The target is a globin domain-containing protein from Eucarida.

Target sequence: MGALLSVVWGWLAPGTQVGAVTLPEEGSLGPEADVPDKTTGLTLRHRTAIYRTWDLVRPDVKMHGVNFFLAMFEAEPVLQTRFKGFAGKTKDELKSNKRLAAHGTTVFMAITSLVDNLEDISVLVELLKSTADNHRQRGVPKEDFELLAPILVKFLRDTLGSAWSPVAEEAWTQAMKVINSVIFSGYEA

Starting minibinder sequence: MSKARKEERRLRSLEQLEKFWEEIIEYIEDGEDDDDDDEVDWEDVEYMLDQFRDALKAFLRRA

Predicted starting complex, target first:
């Protein structure tokens, strides 16, 4: 009886706050958290890991967005050539570049919207179709999204350090597979 | 409690959208300066506005 009241109290206690520390760790969830969504293949455990890791990013999407672009261009220099204002610029020039800050913010806010709607497939598809249309119109080959996915996962792993987990790795890898599947379908429509 | 947490998430999302809008405006306004790289690329502005529109639409559906 006391254990049940302690569980209920933990749910109602003032410790439930906005931020990463207010969500349960994904490892503390029971086995029912491992049922894959029929459409995305993501489980509750996966989504919890995504929410917890992204909650560490969203306080400063500008800084993380800039750092992501720098990591992306270092990992795949061909991607730097896709951006008119960044082609041929050095890392030091890019670090203070206002245009890079604007692009970094834009990309990470787009990811924020995807994370915020991870459980609403109709919104998720609409967002990703718009992403596909925008990039297709700019002449970006769809294969660039295949290059991007492992770079983003590695960036989050490197950036979040001890807050990163094997569940987070699996969750973000699966999420990027779904994201790219929808983007590719948007290129082919 | 659930109502309070839902409101906190909404306020956080609005704050993030405001910061996103401010970054777009800052890019446009700084492009009016005399710096060599200050010319506004209106294709970039269109891209940023499209992403902002999509973020706002998604927020309104979730709210």

Every structure and binding outcome described here comes from computational prediction rather than measurement.

What happens with Glu23Leu, which replaces an acid in the binder's first helix with a hydrophobic side chain?

Result: Predicted binding is reduced, and the starting design stays. Glu23 forms a salt bridge with target Lys62 and rests against target Thr105. Leucine keeps only the threonine contact, so the lost charge pair is a likely cost.

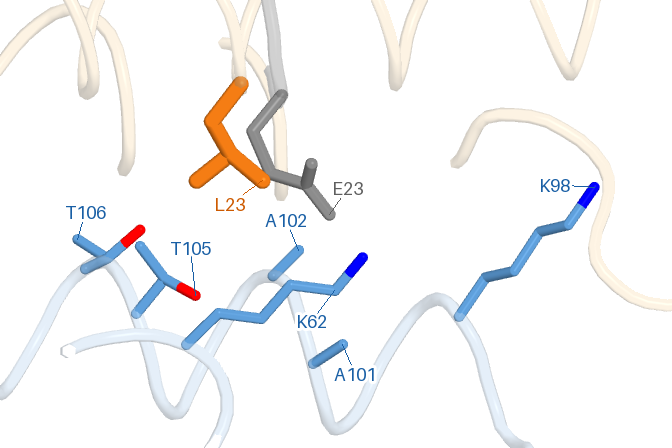
Glu23Leu near target Lys62, Ala102 and Thr105, with the old side chain gray, the new one orange and target residues blue. Only one of the repeated predictions is pictured each time, with dashes for its possible hydrogen bonds; the text follows the consensus of the predictions, so the two can differ.

How does Phe20Gln fare, trading an aromatic ring in the first helix for an amide?

Result: The substitution is predicted to be helpful, and this variant becomes the best design so far. Phenylalanine lies against target Thr106 and Met109. Glutamine keeps both and also reaches target Thr105, while binder Leu17 joins in at Met109. A flexible, polar side chain may suit this threonine-lined surface better than a ring does.

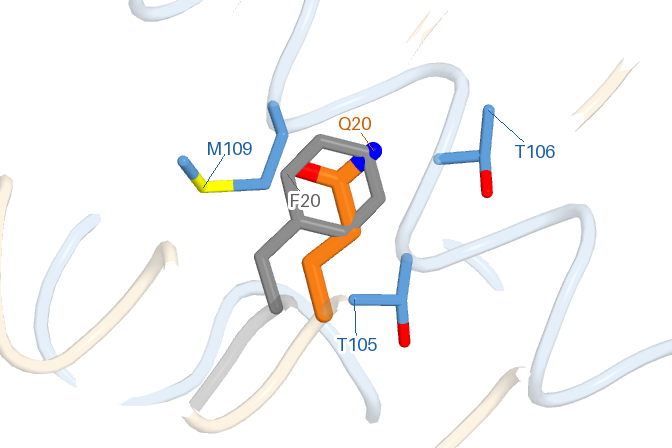
Phe20Gln beside target Thr105, Thr106 and Met109.

With Gln20 in the binder, what does Glu23Ser do by putting a small hydroxyl side chain in the first helix?

Result: It is computed to be strongly unfavorable and is dropped. Glutamate touches target Lys62, Ala102 and Thr105, whereas serine reaches only Thr105, and the binder shifts on the target. As with leucine, the salt bridge to Lys62 disappears, which seems costly when no other acid takes it over.

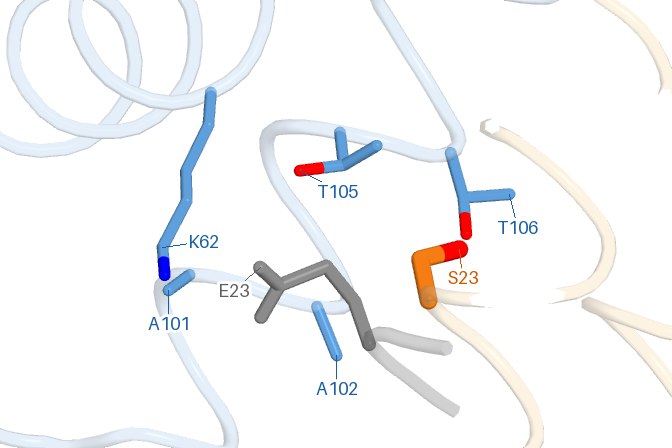
Glu23Ser near target Lys62, Ala102 and Thr105.

What about Asp41Gln, which removes a charge from the loop between the binder's helices?

Result: The calculation disfavors it, so Asp41 stays. The aspartate pairs with both Lys84 and Arg99 of the target. Glutamine still leans on Arg99 but forms neither salt bridge, and the binder moves. This basic patch appears to need a negative partner.

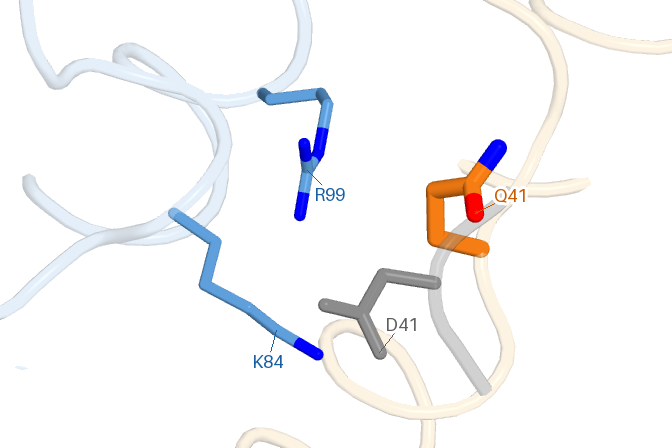
Asp41Gln with target Lys84 and Arg99.

What follows from combining Glu26Thr in the first helix with Tyr47Lys and Asp54Gln in the second?

Result: Predicted binding is greatly reduced, and none of the three is kept. Beforehand, binder Glu26 pairs with target Lys98, binder Tyr47 sits against target His103, His135 and Arg138, and binder Asp54 hydrogen-bonds to target Ser130. The variant cannot be placed reliably, so its contacts are unknown. A lysine near Arg138 could be repelled, but the blame cannot be assigned to any one substitution.

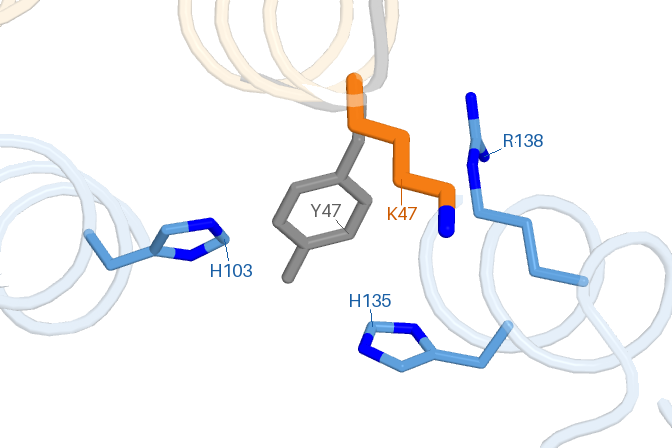
Tyr47Lys, laid onto the earlier design's pose, with target His103, His135 and Arg138.

How does the binder's second helix respond to Ala55Pro?

Result: This substitution is predicted to be very harmful, and alanine remains. Alanine only grazes target Ser113. Proline presses closer to it, but binder Gln16 loses its hydrogen bond to the backbone of target Arg58, and binder Leu17 leaves target Met109. Proline lacks the backbone NH that a helix uses for hydrogen bonding, so helix distortion is a plausible cause.

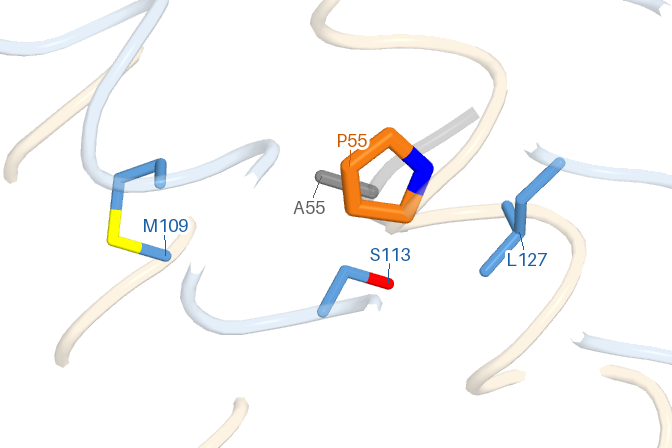
Ala55Pro near target Met109, Ser113 and Leu127.

What if Ser13Asn and Gln16Asp in the first helix come together with Asp44Asn in the second?

Result: The set is heavily disfavored by the calculation and is discarded. In the best design so far, binder Ser13 brushes target Arg58 and Asp116, and binder Gln16 bonds to the backbone of that arginine. Binder Asp44 forms a salt bridge with target Arg99 and a hydrogen bond with target His103. No trustworthy arrangement emerges for the variant. Neutralizing Asp44 could matter, though its effect cannot be separated from the others.

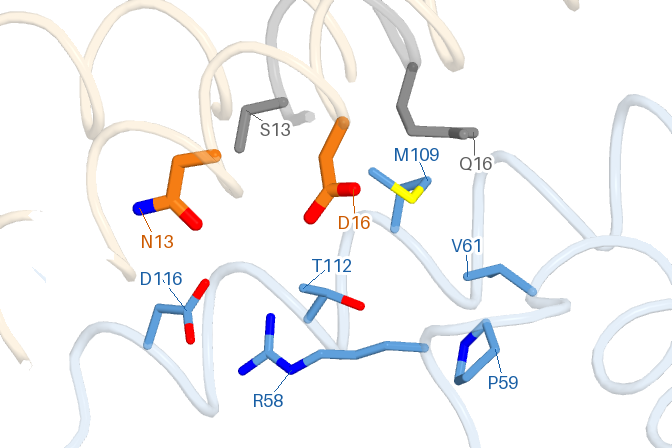
Gln16Asp and Ser13Asn near target Arg58, Val61, Met109 and Asp116.

What does Ser13Thr do, adding just a methyl group in the first helix?

Result: Predicted binding is improved, and Thr13 is carried forward. Where serine hardly reaches target Arg58 and Asp116, threonine hydrogen-bonds to both. Its branched side chain may hold the hydroxyl in a more useful orientation. Nearer the start of the helix, binder Arg5 gains a salt bridge with target Glu25, and binder Arg9 settles against target Tyr51 and Asp55.

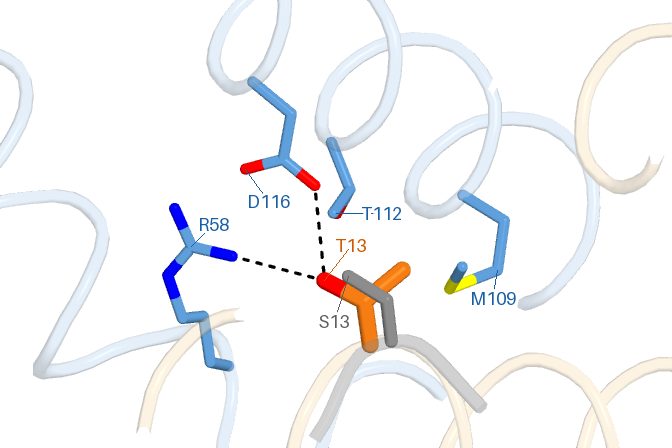
Ser13Thr among target Arg58, Met109, Thr112 and Asp116.

How do Gln16Gly and Glu23Ser in the first helix fare alongside Tyr47Phe in the second?

Result: The combination is computed to be favorable, and all three enter the best design so far. Glycine gives up glutamine's hydrogen bond to the backbone of target Val61. Serine keeps target Ala102 but lets go of Lys62 and Thr105. Phenylalanine loses tyrosine's hydrogen bond to target His135, yet stays against target His103, His135 and Arg138 and adds Asn134.

Glu23Ser is strongly disfavored alone in an earlier background, so context matters. Here binder Glu26 switches from target Lys98 to Lys62, which may make up for the missing salt bridge, and binder Gln20 gains a hydrogen bond to target Thr106. No single substitution can be credited.

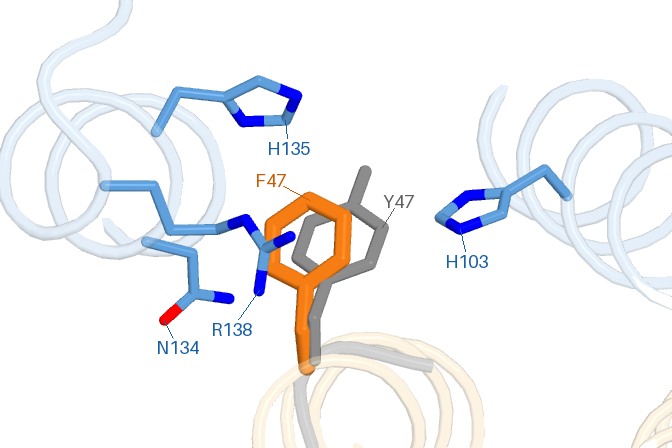
Tyr47Phe with target His103, Asn134, His135 and Arg138.

What comes of Gln51Met, a hydrophobic replacement of similar length in the second helix?

Result: Predicted binding is essentially unchanged, so the binder retains Gln51. Both side chains lie against target Thr106. Methionine also reaches target Asn134, while binder Asp44 loses a salt bridge to target Arg138. The gain and loss may offset each other.

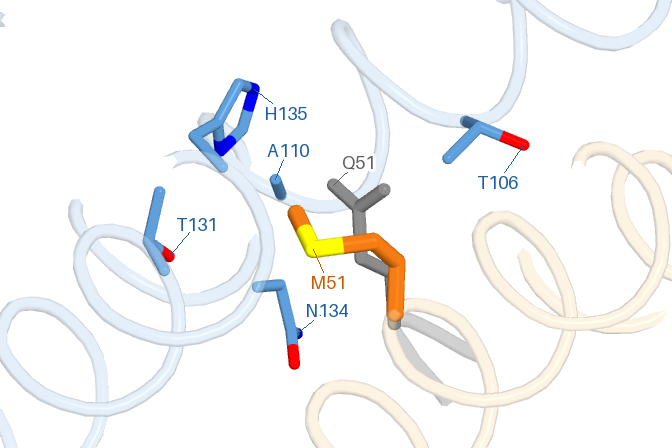
Gln51Met near target Thr106, Asn134 and His135.

How does Ala55Ser, which adds a hydroxyl to the second helix, affect the design?

Result: It is predicted to be harmless but offers no advantage, and it is not adopted. Alanine skims target Met109 and Ser113, while serine hydrogen-bonds to the latter. A new hydrogen bond may do little more than repay the cost of taking its partners away from water.

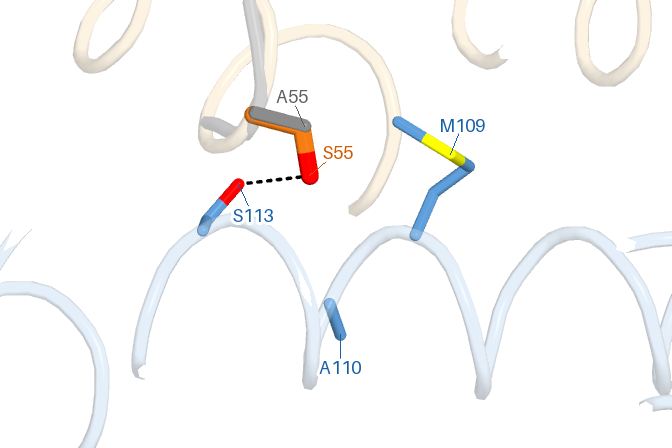
Ala55Ser beside target Met109, Ala110 and Ser113.

What happens when Arg12Gln removes a positive charge from the first helix?

Result: The calculation is indifferent, and Arg12 stays. Arginine rests on target Arg58 and Pro59, and glutamine on Arg58 alone. Binder Arg9 also loses its packing against target Tyr51 and Asp55, which suggests that these contacts contribute little.

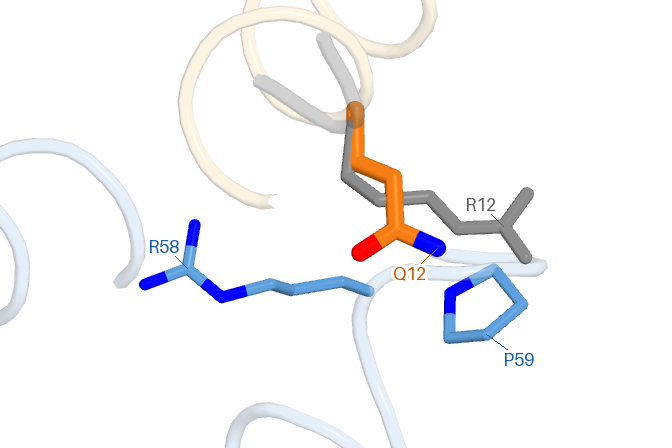
Arg12Gln with target Arg58 and Pro59.

And Thr13Trp, which puts a large aromatic side chain in the first helix?

Result: The substitution is predicted to be harmful, so threonine is retained. Tryptophan spreads across target Thr112, Ser113 and Asp116 but forfeits threonine's hydrogen bonds to target Arg58 and Asp116. Well-placed polar bonds seem to count for more here than covering surface.

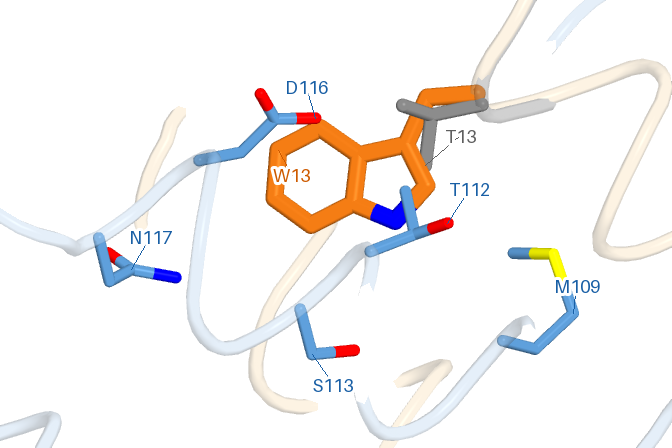
Thr13Trp, with the old binder laid onto the new pose, near target Thr112, Ser113 and Asp116.

What does Arg5Tyr do near the beginning of the first helix?

Result: It is computed to be neutral and is not kept. Arginine's salt bridge with target Glu25 gives way to a ring that lies on target Val21, Leu23 and Asp55 and hydrogen-bonds to that aspartate. Binder Arg9 meanwhile loses its own salt bridge to the same aspartate. The two arrangements appear to be of similar worth.

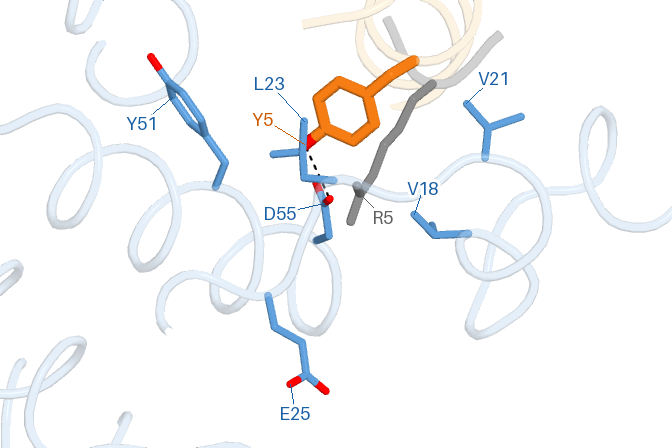
Arg5Tyr near target Val21, Leu23, Glu25 and Asp55.

What if Arg5Tyr is joined by Met48Leu and Gln51Met in the second helix?

Result: Predicted binding is again about the same, and the best design so far stands. Tyrosine exchanges the pairing with target Glu25 for contacts with target Val21, Thr22, Leu23 and Asp55. Binder Leu48 adds target Thr106, and binder Met51 adds target Asn134. The wider contact brings no computed gain.

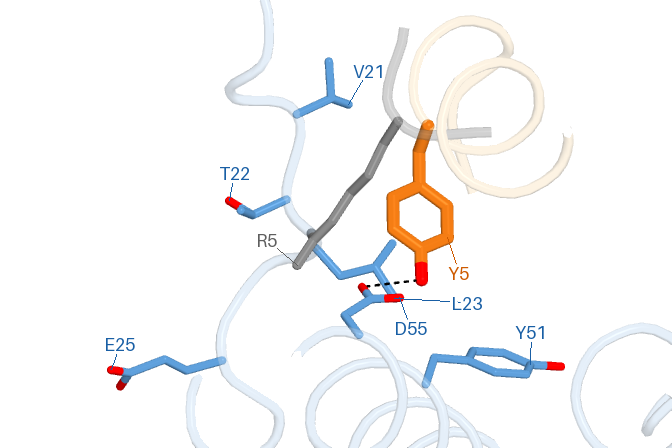
Arg5Tyr in the combined variant, near target Val21, Thr22, Leu23 and Asp55.

How does Arg62Asn play out in the binder's C-terminal tail?

Result: The change is predicted to be harmless, without benefit, and Arg62 remains. Both residues hydrogen-bond to the backbone of target Asp116. Arginine also lies against target Asp116 and Asn117, whereas asparagine hydrogen-bonds to Asn117. The positive charge seems dispensable.

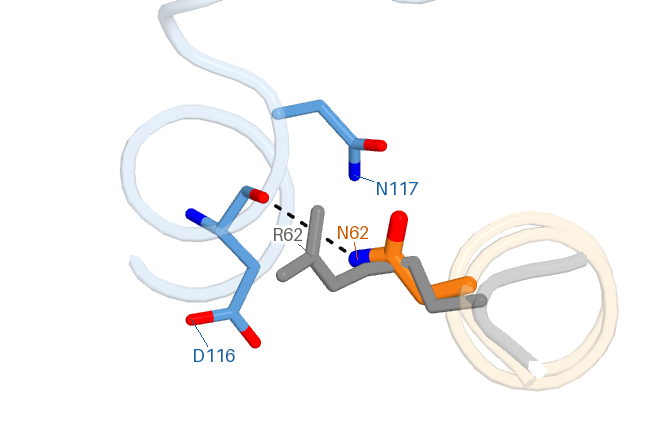
Arg62Asn beside target Asp116 and Asn117.

What is the effect of Arg10Asn, a shorter, uncharged replacement in the first helix?

Result: The calculation neither favors nor disfavors it, so Arg10 is left in place. Neither side chain makes lasting contact with the target, which probably explains the tolerance.

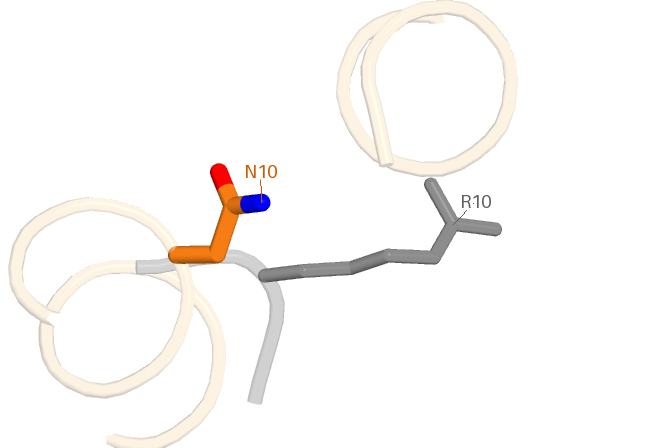
Arg10Asn, with no target residue close enough to be drawn.

What does Met48Leu do on its own in the second helix?

Result: Predicted binding is practically unchanged, and methionine stays. Both side chains sit against target Ala102 and His103, and leucine also touches target Thr106. Either hydrophobic shape seems adequate.

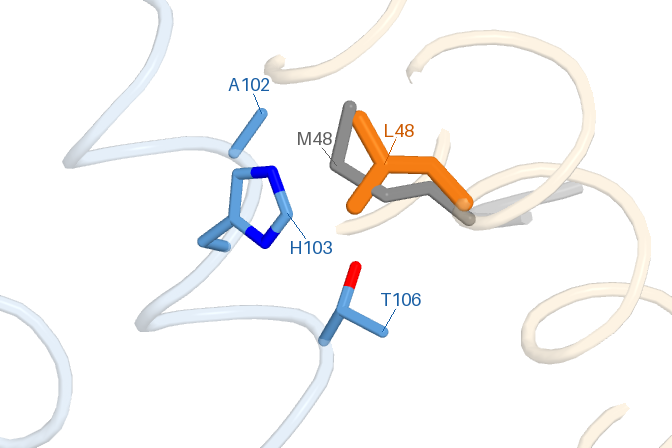
Met48Leu with target Ala102, His103 and Thr106.

The best design overall carries Ser13Thr, Gln16Gly, Phe20Gln, Glu23Ser and Tyr47Phe. Its predicted binding is greatly improved over the start, and its interface is modelled with confidence.

Final sequence: MSKARKEERRLRTLEGLEKQWESIIEYIEDGEDDDDDDEVDWEDVEFMLDQFRDALKAFLRRA

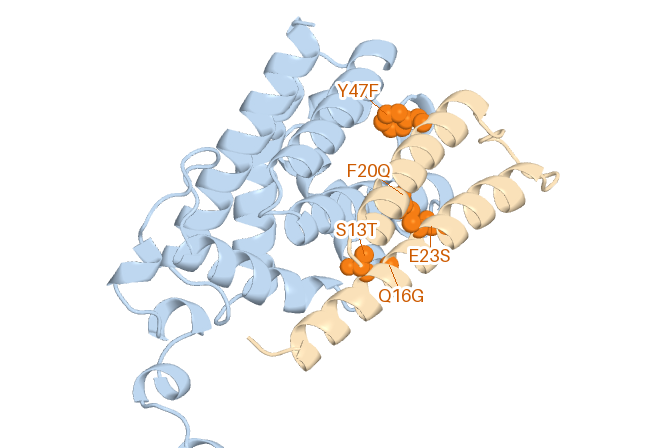
The final complex, with the target pale blue, the binder pale orange and side chains that differ from the start as orange spheres.

Along the binder's first helix, the predictions favor well-fitted polar side chains over aromatic bulk: threonine at position 13 to bond with target Arg58 and Asp116, and glutamine at 20 against target Thr105, Thr106 and Met109. They also favor acids facing the target's basic residues, most clearly binder Asp41 at target Lys84 and Arg99. Target Lys62 appears to want an acidic partner too, supplied from binder position 23 or 26.

On the second helix, the favored design places Asp44 by target Arg99 and Arg138, an aromatic ring at 47 against target His103 and His135, and a hydrophobic side chain at 48. Support for binder Asp44 and Phe47, as for Gly16 and Ser23, comes only from contacts and combined substitutions. Binder positions 5, 10, 12, 51 and 62 accept the alternatives tried, and 55 accepts alanine or serine. The predictions argue against proline at 55, tryptophan at 13, neutralizing Asp41, and removing the acid at 23 with nothing to take its place.